# Substitutions at an antibody interface with a RelE/ParE family toxin

The starting design is an antibody Fv modelled against a RelE/ParE family toxin from a type II toxin-antitoxin system of the Bacteroidota/Chlorobiota group.

Target sequence: MTFSILLDRRAIDDIQEAIDYYEENEPGLGSKFEDDLNNRLVTLSENPFFQIRYDNVRCLPLKIYPYMIHYSVNEKQKTIIVRSVLNTFKDPKNWGKL

Starting design: VH: EVQLVESGGGLVQPGGSLRLSCAASGFSISDAAMHWVRQAPGKGLEWVASIKSYLNRTYYADSVKGRFTISADTSKNTAYLQMNSLRAEDTAVYYCARLLGPIKPPDDKESTYWGQGTLVTVSS VL: DIQMTQSPSSLSASVGDRVTITCRASQSISSYLAWYQQKPGKAPKLLIYSASTLESGVPSRFSGSRSGTDFTLTISSLQPEDFATYYCQQNANTRYTFGQGTKVEIK

Structure prediction before any mutation:
């Protein structure tokens, strides 16, 4: 069963910030970041039940770039809500360890 | 409510240029993905280009990449398709559309919307 | 690009017939497939999204299904107003590929 994906406004802002960051480093890197993100979001749409990490939020890392998708699942509506997309080293959950 | 109105089609010589406009109402294009889809006479639908204004991203079919440019003016709620180096095979009705994708911004409008189409004819 | 191979290219059927149209994706697209109906001189109309979800206002005689990369549109009892061309479209990535279309003609 496939879940639909909805981006919160915060997640949209996070994604644009990441794309802009990588484009400033090298033209074309923003597109590669977007590809990595989209591939992982497709994975979530088919199986979103990764471990809950805090509250009702689950996390999934990107494969290439050091970012983490933070999301929740509405099972009744078959919807994944992407709450934020954060650099792994700036994620408050990881701040004290890294 | 939601309306998409294309304009700017016409007859143009090979190698020429033309700019299409898509005026949107009933929603803000700054919160949506906008698309151009074309249909050559008697042929099927072909996706041409997309713009996600909320991410500053544009996407192009290989057949038009480098020749066509999609853009948006959010203050006029209008998307554009600048078509350069036109070829006979670009002859088609061009539709402006808002299409469903698997990943949505927070805009809760979950249906498709299509304009009426505008004819572009590229002929000697 | 993801290619969508749609079959048949055309068919003729009588009112009341069950009609089946198929689409095959060249790679996995999950369930990110839509079916459109287009009548001459009109823009396409969405029938089904997410492979099997019926768009609001679309008659229940239309249904969609998925088996791997094979997708099927079924019209359970063809009506005179179903004379049209039908397209599948993948929306699993940013390059929105369409099938080549199936023209349905009423006998």
């Amino acid at each position: 069963m496939t879940f639909s994906i909805l981006l919160d406004r915060r997640a949209i802002d996070d994604i644009q910030e990441a794309i802009d960051y990588y484009e400033e480093n090298e033209p074309g890197l923003g597109s590669k970041f977007e590809d990595d993100l989209n591939n992982r979001l497709v994975t979530l749409s088919e199986n979103p039940f990764f471990q809950i990490r805090y509250d009702n939020v689950r996390c999934l890392p990107l494969k290439i770039y050091p970012y983490m998708i933070h999301y929740s699942v509405n099972e009744k509506q078959k919807t994944i809500i992407v709450r934020s997309v954060l650099n792994t080293f700036k994620d408050p959950k990881n701040w004290g360890k890294l | 409510e939601v309306q998409l109105v294309e304009s700017g089609g016409g007859l143009v010589q090979p190698g020429g240029s033309l700019r299409l406009s898509c005026a949107a109402s009933g929603f803000s294009i700054s919160d949506a993905a906008m698309h151009w889809v074309r249909q050559a006479p008697g042929k099927g639908l072909e996706w041409v280009a997309s713009i996600k204004s909320y991410l500053n991203r544009t996407y192009y079919a290989d057949s038009v990449k480098g020749r066509f440019t999609i853009s948006a003016d959010t203050s006029k709620n209008t998307a554009y398709l600048q078509m350069n180096s036109l070829r006979a095979e670009d002859t088609a009705v061009y539709y402006c559309a808002r299409l469903l994708g698997p990943i949505k911004p927070p805009d809760d409008k979950e249906s498709t919307y299509w304009g009426q189409g505008t004819l572009v004819t590229v002929s000697s | 690009d993801i290619q969508m191979t749609q079959s048949p290219s055309s068919l003729s059927a009588s009112v009341g017939d069950r009609v089946t149209i198929t689409c095959r994706a060249s790679q996995s697209i999950s369930s990110y497939l839509a079916w459109y109906q287009q009548k001459p001189g009109k823009a396409p109309k969405l029938l089904i999204y997410s492979a099997s979800t019926l768009e609001s206002g679309v008659p229940s005689r239309f249904s969609g299904s998925r088996s791997g990369t094979d997708f099927t549109l079924t019209i359970s009892s063809l009506q005179p107003e179903d004379f049209a061309t039908y397209y599948c479209q993948q929306n699993a990535n940013t390059r929105y590929t369409f099938g080549q279309g199936t023209k349905v003609e009423i006998k």

All structures are computed, and the effect of each substitution on binding is likewise predicted rather than measured. Binder residues carry the prefix H: (heavy chain) or L: (light chain), and target residues carry none. Numbering is sequential along each chain.

CDR-H2 lies against a helical surface of the target. H:Y54 rests on I12 and H:L55 on I15 and Q16. H:R57 lies across I19, forms salt bridges with E23 and E34, and hydrogen-bonds to S31, while H:Y59 also bonds to E34. In CDR-H3, H:I103 sits among I5, L7 and L41, H:K104 pairs its backbone with I5 and touches L6, and H:P106 meets I12. In CDR-L1, H:S-free contacts come from L:S30, L:S31 and L:Y32, which hydrogen-bond to E46, T2 and S45, respectively. Each variant is made from the current lead, initially this design, and compared with it.

1. The H:R57E variant is predicted to associate with the target far less readily than the current lead. Glutamate puts a negative charge where arginine pairs with E23 and E34, so repulsion is a likely cause, although the variant cannot be placed reliably on the target. Arginine stays.

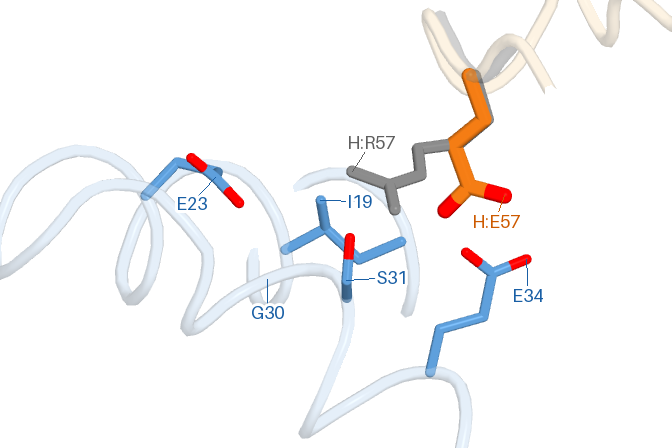
H:R57E laid onto the earlier pose, with the old side chain gray, the new one orange, and target residues including I19, E23, S31 and E34 blue. In every panel, a dashed line is a polar contact in that particular model; some don't hold up in repeat predictions, and the text doesn't count them.

2. The L:S30R variant probably binds far less strongly, according to the prediction. Serine fits against E46 and hydrogen-bonds to it. Arginine could in principle form a salt bridge there, but no dependable binding geometry emerges. It may simply be too long for the space, and serine is kept.

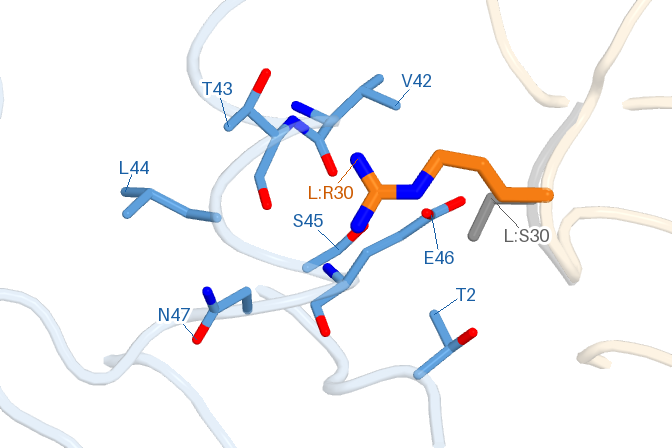
L:S30R superimposed on the earlier pose, near target residues T2, V42, S45 and E46.

3. If H:Y59W is applied to the binder, binding is expected to fall sharply. Tyrosine both leans on E34 and hydrogen-bonds to it. Tryptophan is bulkier and has no hydroxyl, which may spoil that arrangement, though the modelled complex is too uncertain to show how. The lead is unchanged.

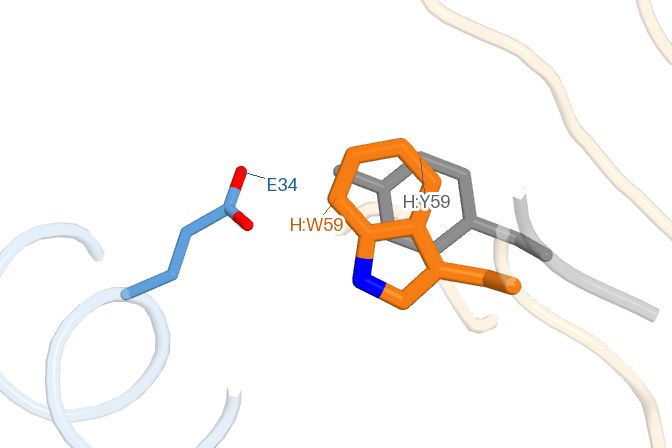
H:Y59W beside target residue E34.

4. If H:D31Y is introduced, the computed verdict is essentially no change. Neither aspartate nor tyrosine makes a persistent target contact from this CDR-H1 position, which plausibly explains why so large a chemical change matters so little. The substitution is not carried forward.

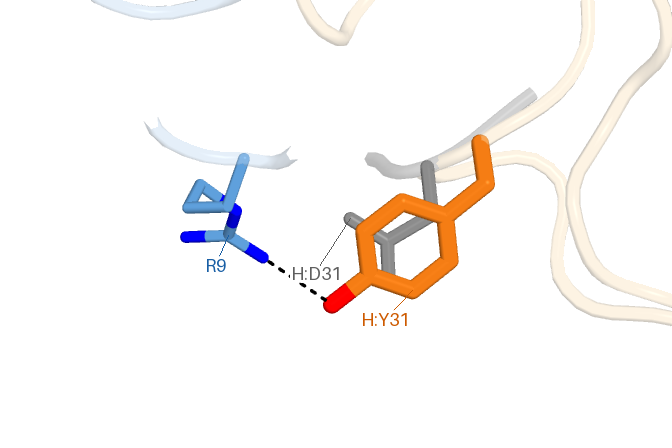
H:D31Y shown with target residue R9.

5. Bearing H:R57K, the binder is predicted to hold the target far less strongly. Lysine preserves the positive charge, yet the variant has no trustworthy pose. Charge alone thus appears insufficient: the broad, flat guanidinium of arginine can share hydrogen bonds between S31 and the nearby glutamates in a way that a compact amino group may not. Arginine is retained.

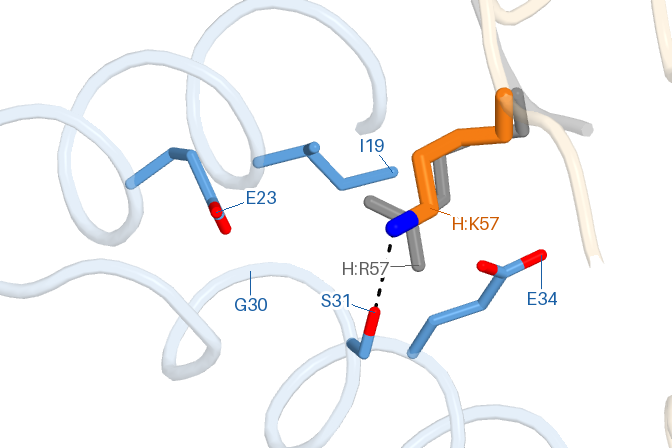
H:R57K among target residues I19, E23, G30, S31 and E34.

6. For L:Y32R, the predicted verdict is a large loss. Tyrosine lies against T2 and S45 and hydrogen-bonds to the latter, whereas the arginine variant's placement is unresolved. A flexible, charged chain is presumably a poor replacement for a ring on this uncharged patch, and tyrosine stays.

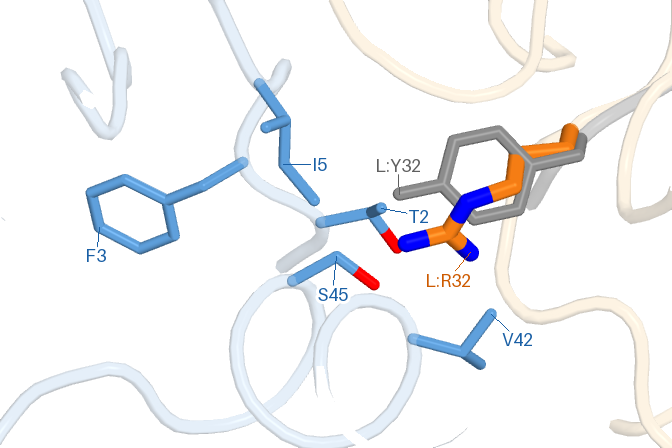
L:Y32R overlaid on the earlier pose, with target residues T2, F3, I5, V42 and S45.

7. The H:Y54M variant is modelled as associating less readily than the current lead. Methionine still reaches I12, but neighbouring H:L55 loses contact with I15. This suggests that tyrosine helps position CDR-H2 as well as covering a hydrophobic side chain. The variant is set aside.

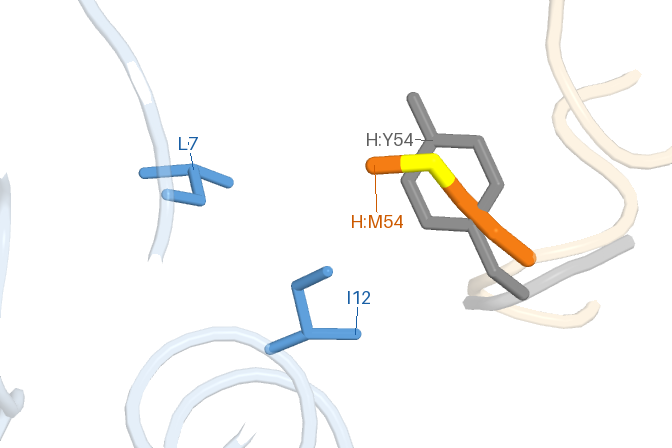
H:Y54M with target residues L7 and I12.

8. The H:P106L variant is predicted to bind far more strongly. Proline rests on I12, whereas leucine lies against L6 and makes a backbone hydrogen bond with L7 on the target's strand. H:P105 takes over the I12 contact, and H:I103 gains one with N38. Proline has a constrained backbone and no amide hydrogen, so removing it may let CDR-H3 settle into a better fit. This variant becomes the current lead.

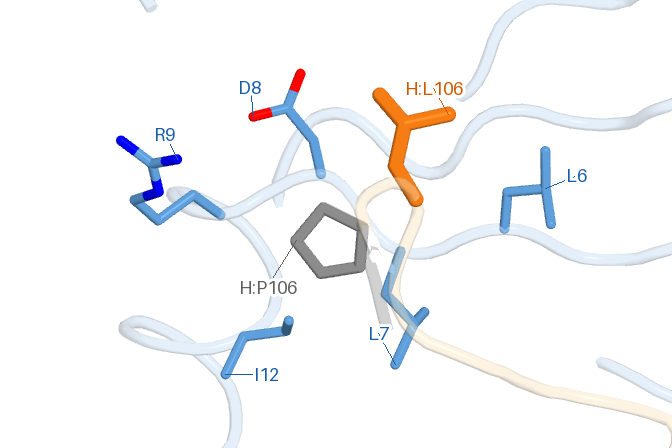
H:P106L alongside target residues L6, L7, D8, R9 and I12.

9. If H:Y54F is applied, predicted binding drops steeply. Only a hydroxyl is removed, yet the ring that rested on I12 now merely grazes I12 and Q16. In CDR-H3, H:P102 loses its backbone bond with I5, and H:I103 loses contact with I5 and N38. The hydroxyl may help organize the loops, but its role is not evident from the target contacts. Tyrosine is kept.

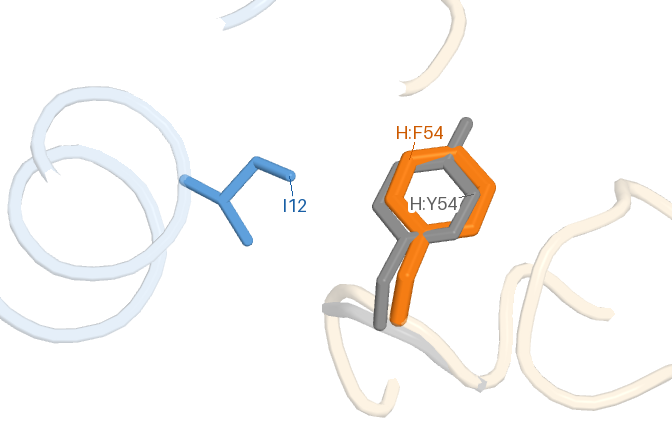
H:Y54F next to target residue I12.

10. If H:P102L is introduced, the computed verdict is improvement. The proline's backbone bond with I5 gives way to leucine packing against the helical residues N38 and V42. Elsewhere, the salt bridges from H:K52 to E34 and from H:R57 to E23 disappear, as does the contact of H:I103 with N38. The added nonpolar packing apparently outweighs these losses. The current lead now carries H:P102L and H:P106L.

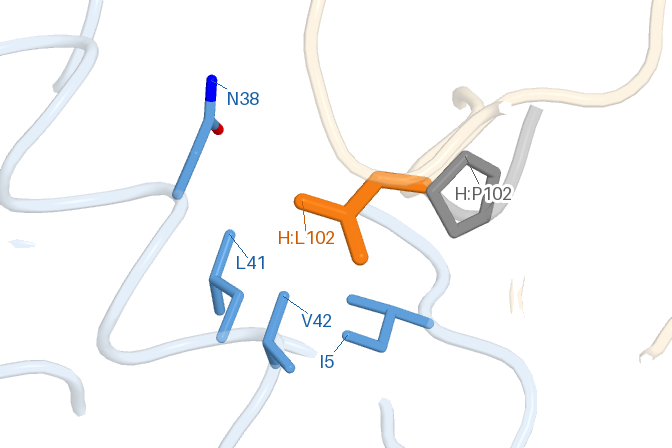
H:P102L with target residues I5, N38, L41 and V42.

11. Bearing H:K104T, the binder has about the same predicted affinity. Like lysine, threonine touches L6 and pairs its backbone with I5 and L7, and H:R57 regains its salt bridge with E23. The position seems to work mainly through its main chain, with little need for a positive charge. Lysine remains in the lead.

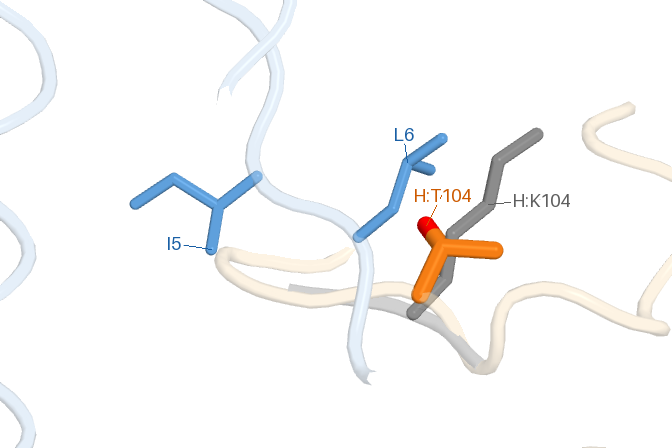
H:K104T beside target residues I5 and L6.

12. For H:I103V, the modelled verdict is neutral. Valine is one carbon smaller than isoleucine but is likewise hydrophobic and beta-branched, and it preserves the packing against I5 and L7. That appears to be enough here. The lead keeps isoleucine.

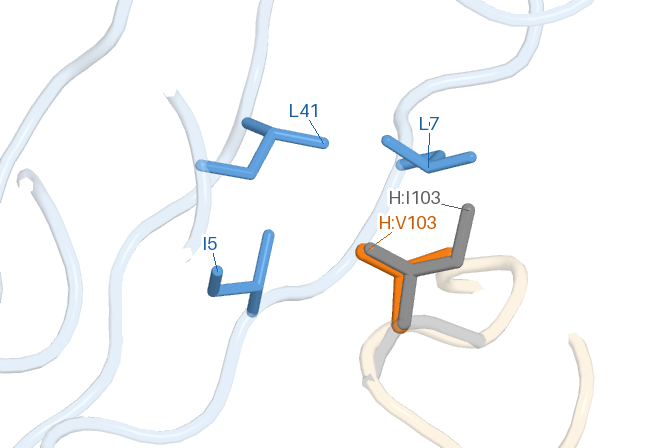
H:I103V among target residues I5, L7 and L41.

13. The L:T94N variant is expected to associate about as readily as the current lead. Either residue only brushes E34 and N38 from CDR-L3. Elsewhere, H:L102 gains contact with I5 and L41 and H:K104 with S4, while H:Y54 and H:P105 leave I12 and H:K104 loses its backbone bond with L7. These shifts may offset one another, and the substitution is not adopted.

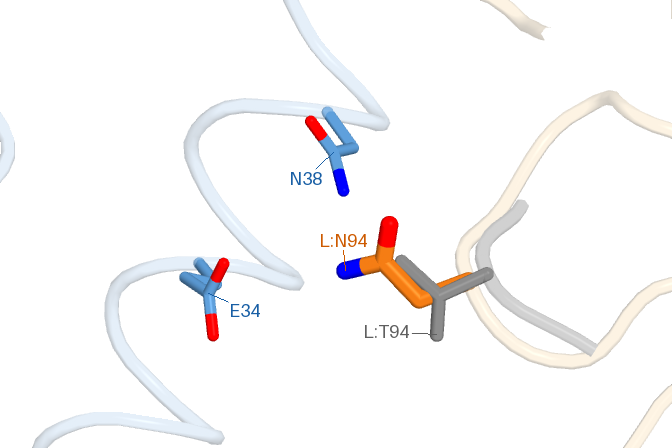
L:T94N near target residues E34 and N38.

14. The H:L106I variant probably binds about as strongly, by the computed comparison. Isoleucine keeps the L6 contact and the backbone bond with L7, and adds packing against L7 and I81, while L:S30 stops packing against E46. A longer list of neighbours does not necessarily make a better interface. Leucine stays.

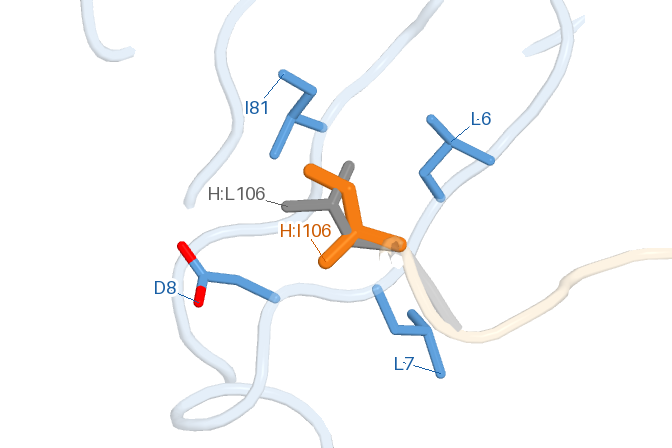
H:L106I with target residues L6, L7, D8 and I81.

15. If H:R57Y is applied, binding is predicted to go down. Tyrosine covers I19, E23, G30 and S31 and hydrogen-bonds to E23 and the S31 backbone, but it gives up arginine's salt bridge with E34. H:K52 now pairs with E34, H:L102 reaches I5, and L:Y32 trades its V42 contact for a bond to the F3 backbone. These gains seem not to replace arginine's combination of charge and shape, so the lead stands.

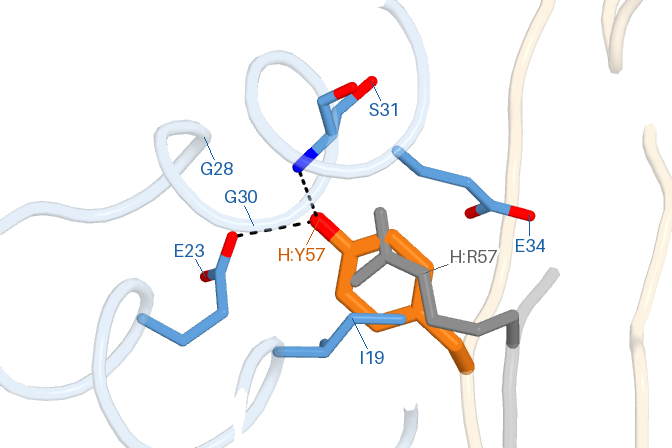
H:R57Y among target residues I19, E23, G28, G30, S31 and E34.

16. If H:Y59W is introduced again, now with both CDR-H3 leucines present, the computed verdict is severe impairment. Tryptophan still lies against E34 but lacks tyrosine's hydrogen bond to it, and H:L55 loses contact with Q16. The agreement with variant 3 supports the inference that this site needs a well-placed hydroxyl more than a larger ring. Tyrosine is retained.

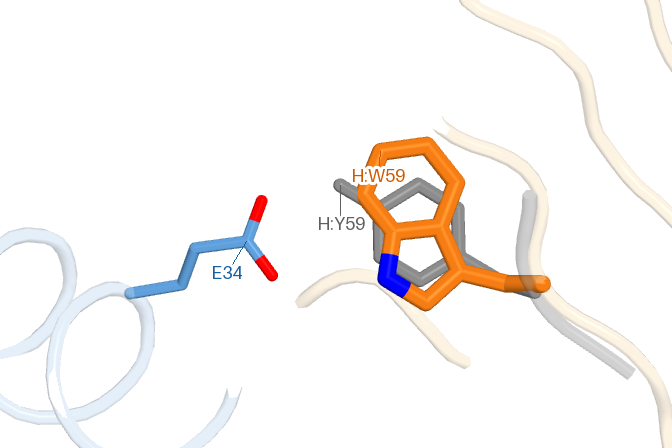
H:Y59W shown with target residue E34.

17. Bearing H:N56S, the binder holds the target with roughly unchanged predicted strength. Asparagine in this CDR-H2 position scarcely meets Q16, whereas serine hydrogen-bonds to it. Such a bond may do little more than replace bonds to water. The substitution is left out.

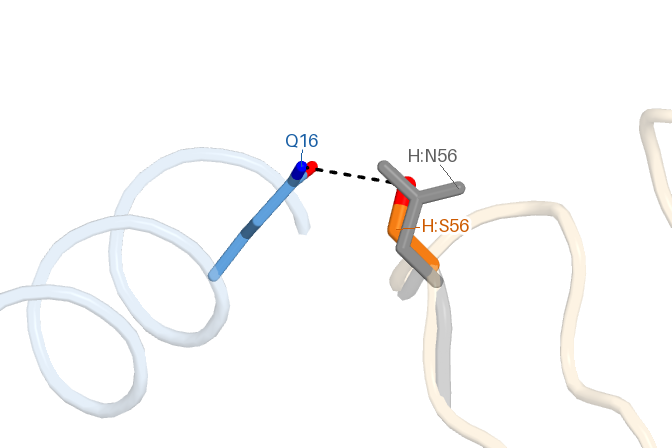
H:N56S beside target residue Q16.

18. For H:L106H, the predicted verdict is no appreciable change. Histidine rests on I12 and gives up leucine's L6 contact and backbone bond with L7. H:K104 also loses its bond with L7 and H:P105 leaves I12, while H:L102 gains I5 and L41 and H:K52 pairs with E34. Since leucine, isoleucine and histidine fare alike, the gain in variant 8 may owe more to removing proline than to any particular contact. Leucine is kept.

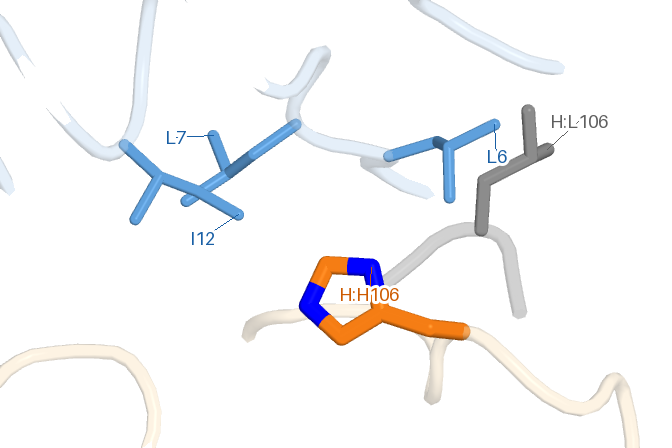
H:L106H with the old binder laid onto the new pose, near target residues L6, L7 and I12.

The best design overall is variant 10, which carries H:P102L and H:P106L. It is predicted to bind far better than the starting design, and its interface is modelled with confidence.

Final design: VH: EVQLVESGGGLVQPGGSLRLSCAASGFSISDAAMHWVRQAPGKGLEWVASIKSYLNRTYYADSVKGRFTISADTSKNTAYLQMNSLRAEDTAVYYCARLLGLIKPLDDKESTYWGQGTLVTVSS VL: DIQMTQSPSSLSASVGDRVTITCRASQSISSYLAWYQQKPGKAPKLLIYSASTLESGVPSRFSGSRSGTDFTLTISSLQPEDFATYYCQQNANTRYTFGQGTKVEIK

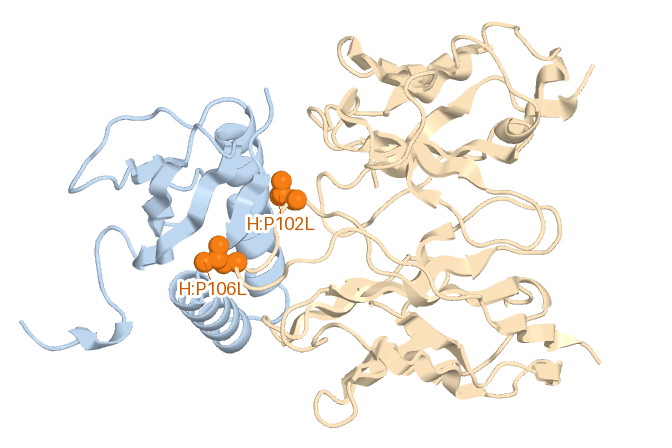
The whole final complex, with the target pale blue, the binder pale orange, and the side chains introduced by H:P102L and H:P106L as orange spheres.

Against this target, the predictions favor a CDR-H3 that runs along the strand from I5 to L7 and also reaches the helix bearing N38 and V42. Leucine at H:102 covers that helix, and isoleucine or valine at H:103 packs against I5 and L7. H:104 supplies backbone pairing as either lysine or threonine. H:106 accepts leucine, isoleucine or histidine. Proline is best avoided at H:102 and H:106, although H:P105 remains and rests on I12.

The predicted demands on CDR-H2 and CDR-L1 are stricter. They favor tyrosine at H:54 beside I12, arginine at H:57 facing I19, S31 and E34, and tyrosine at H:59 bonding to E34, together with serine at L:30 against E46 and tyrosine at L:32 against T2, V42 and S45. They disfavor charge reversal at H:57, arginine at either light-chain position, and even the seemingly conservative H:R57K, H:Y54F and H:Y59W. The substitutions tried at the periphery, at H:31, H:56 and L:94, are tolerated but bring no predicted benefit.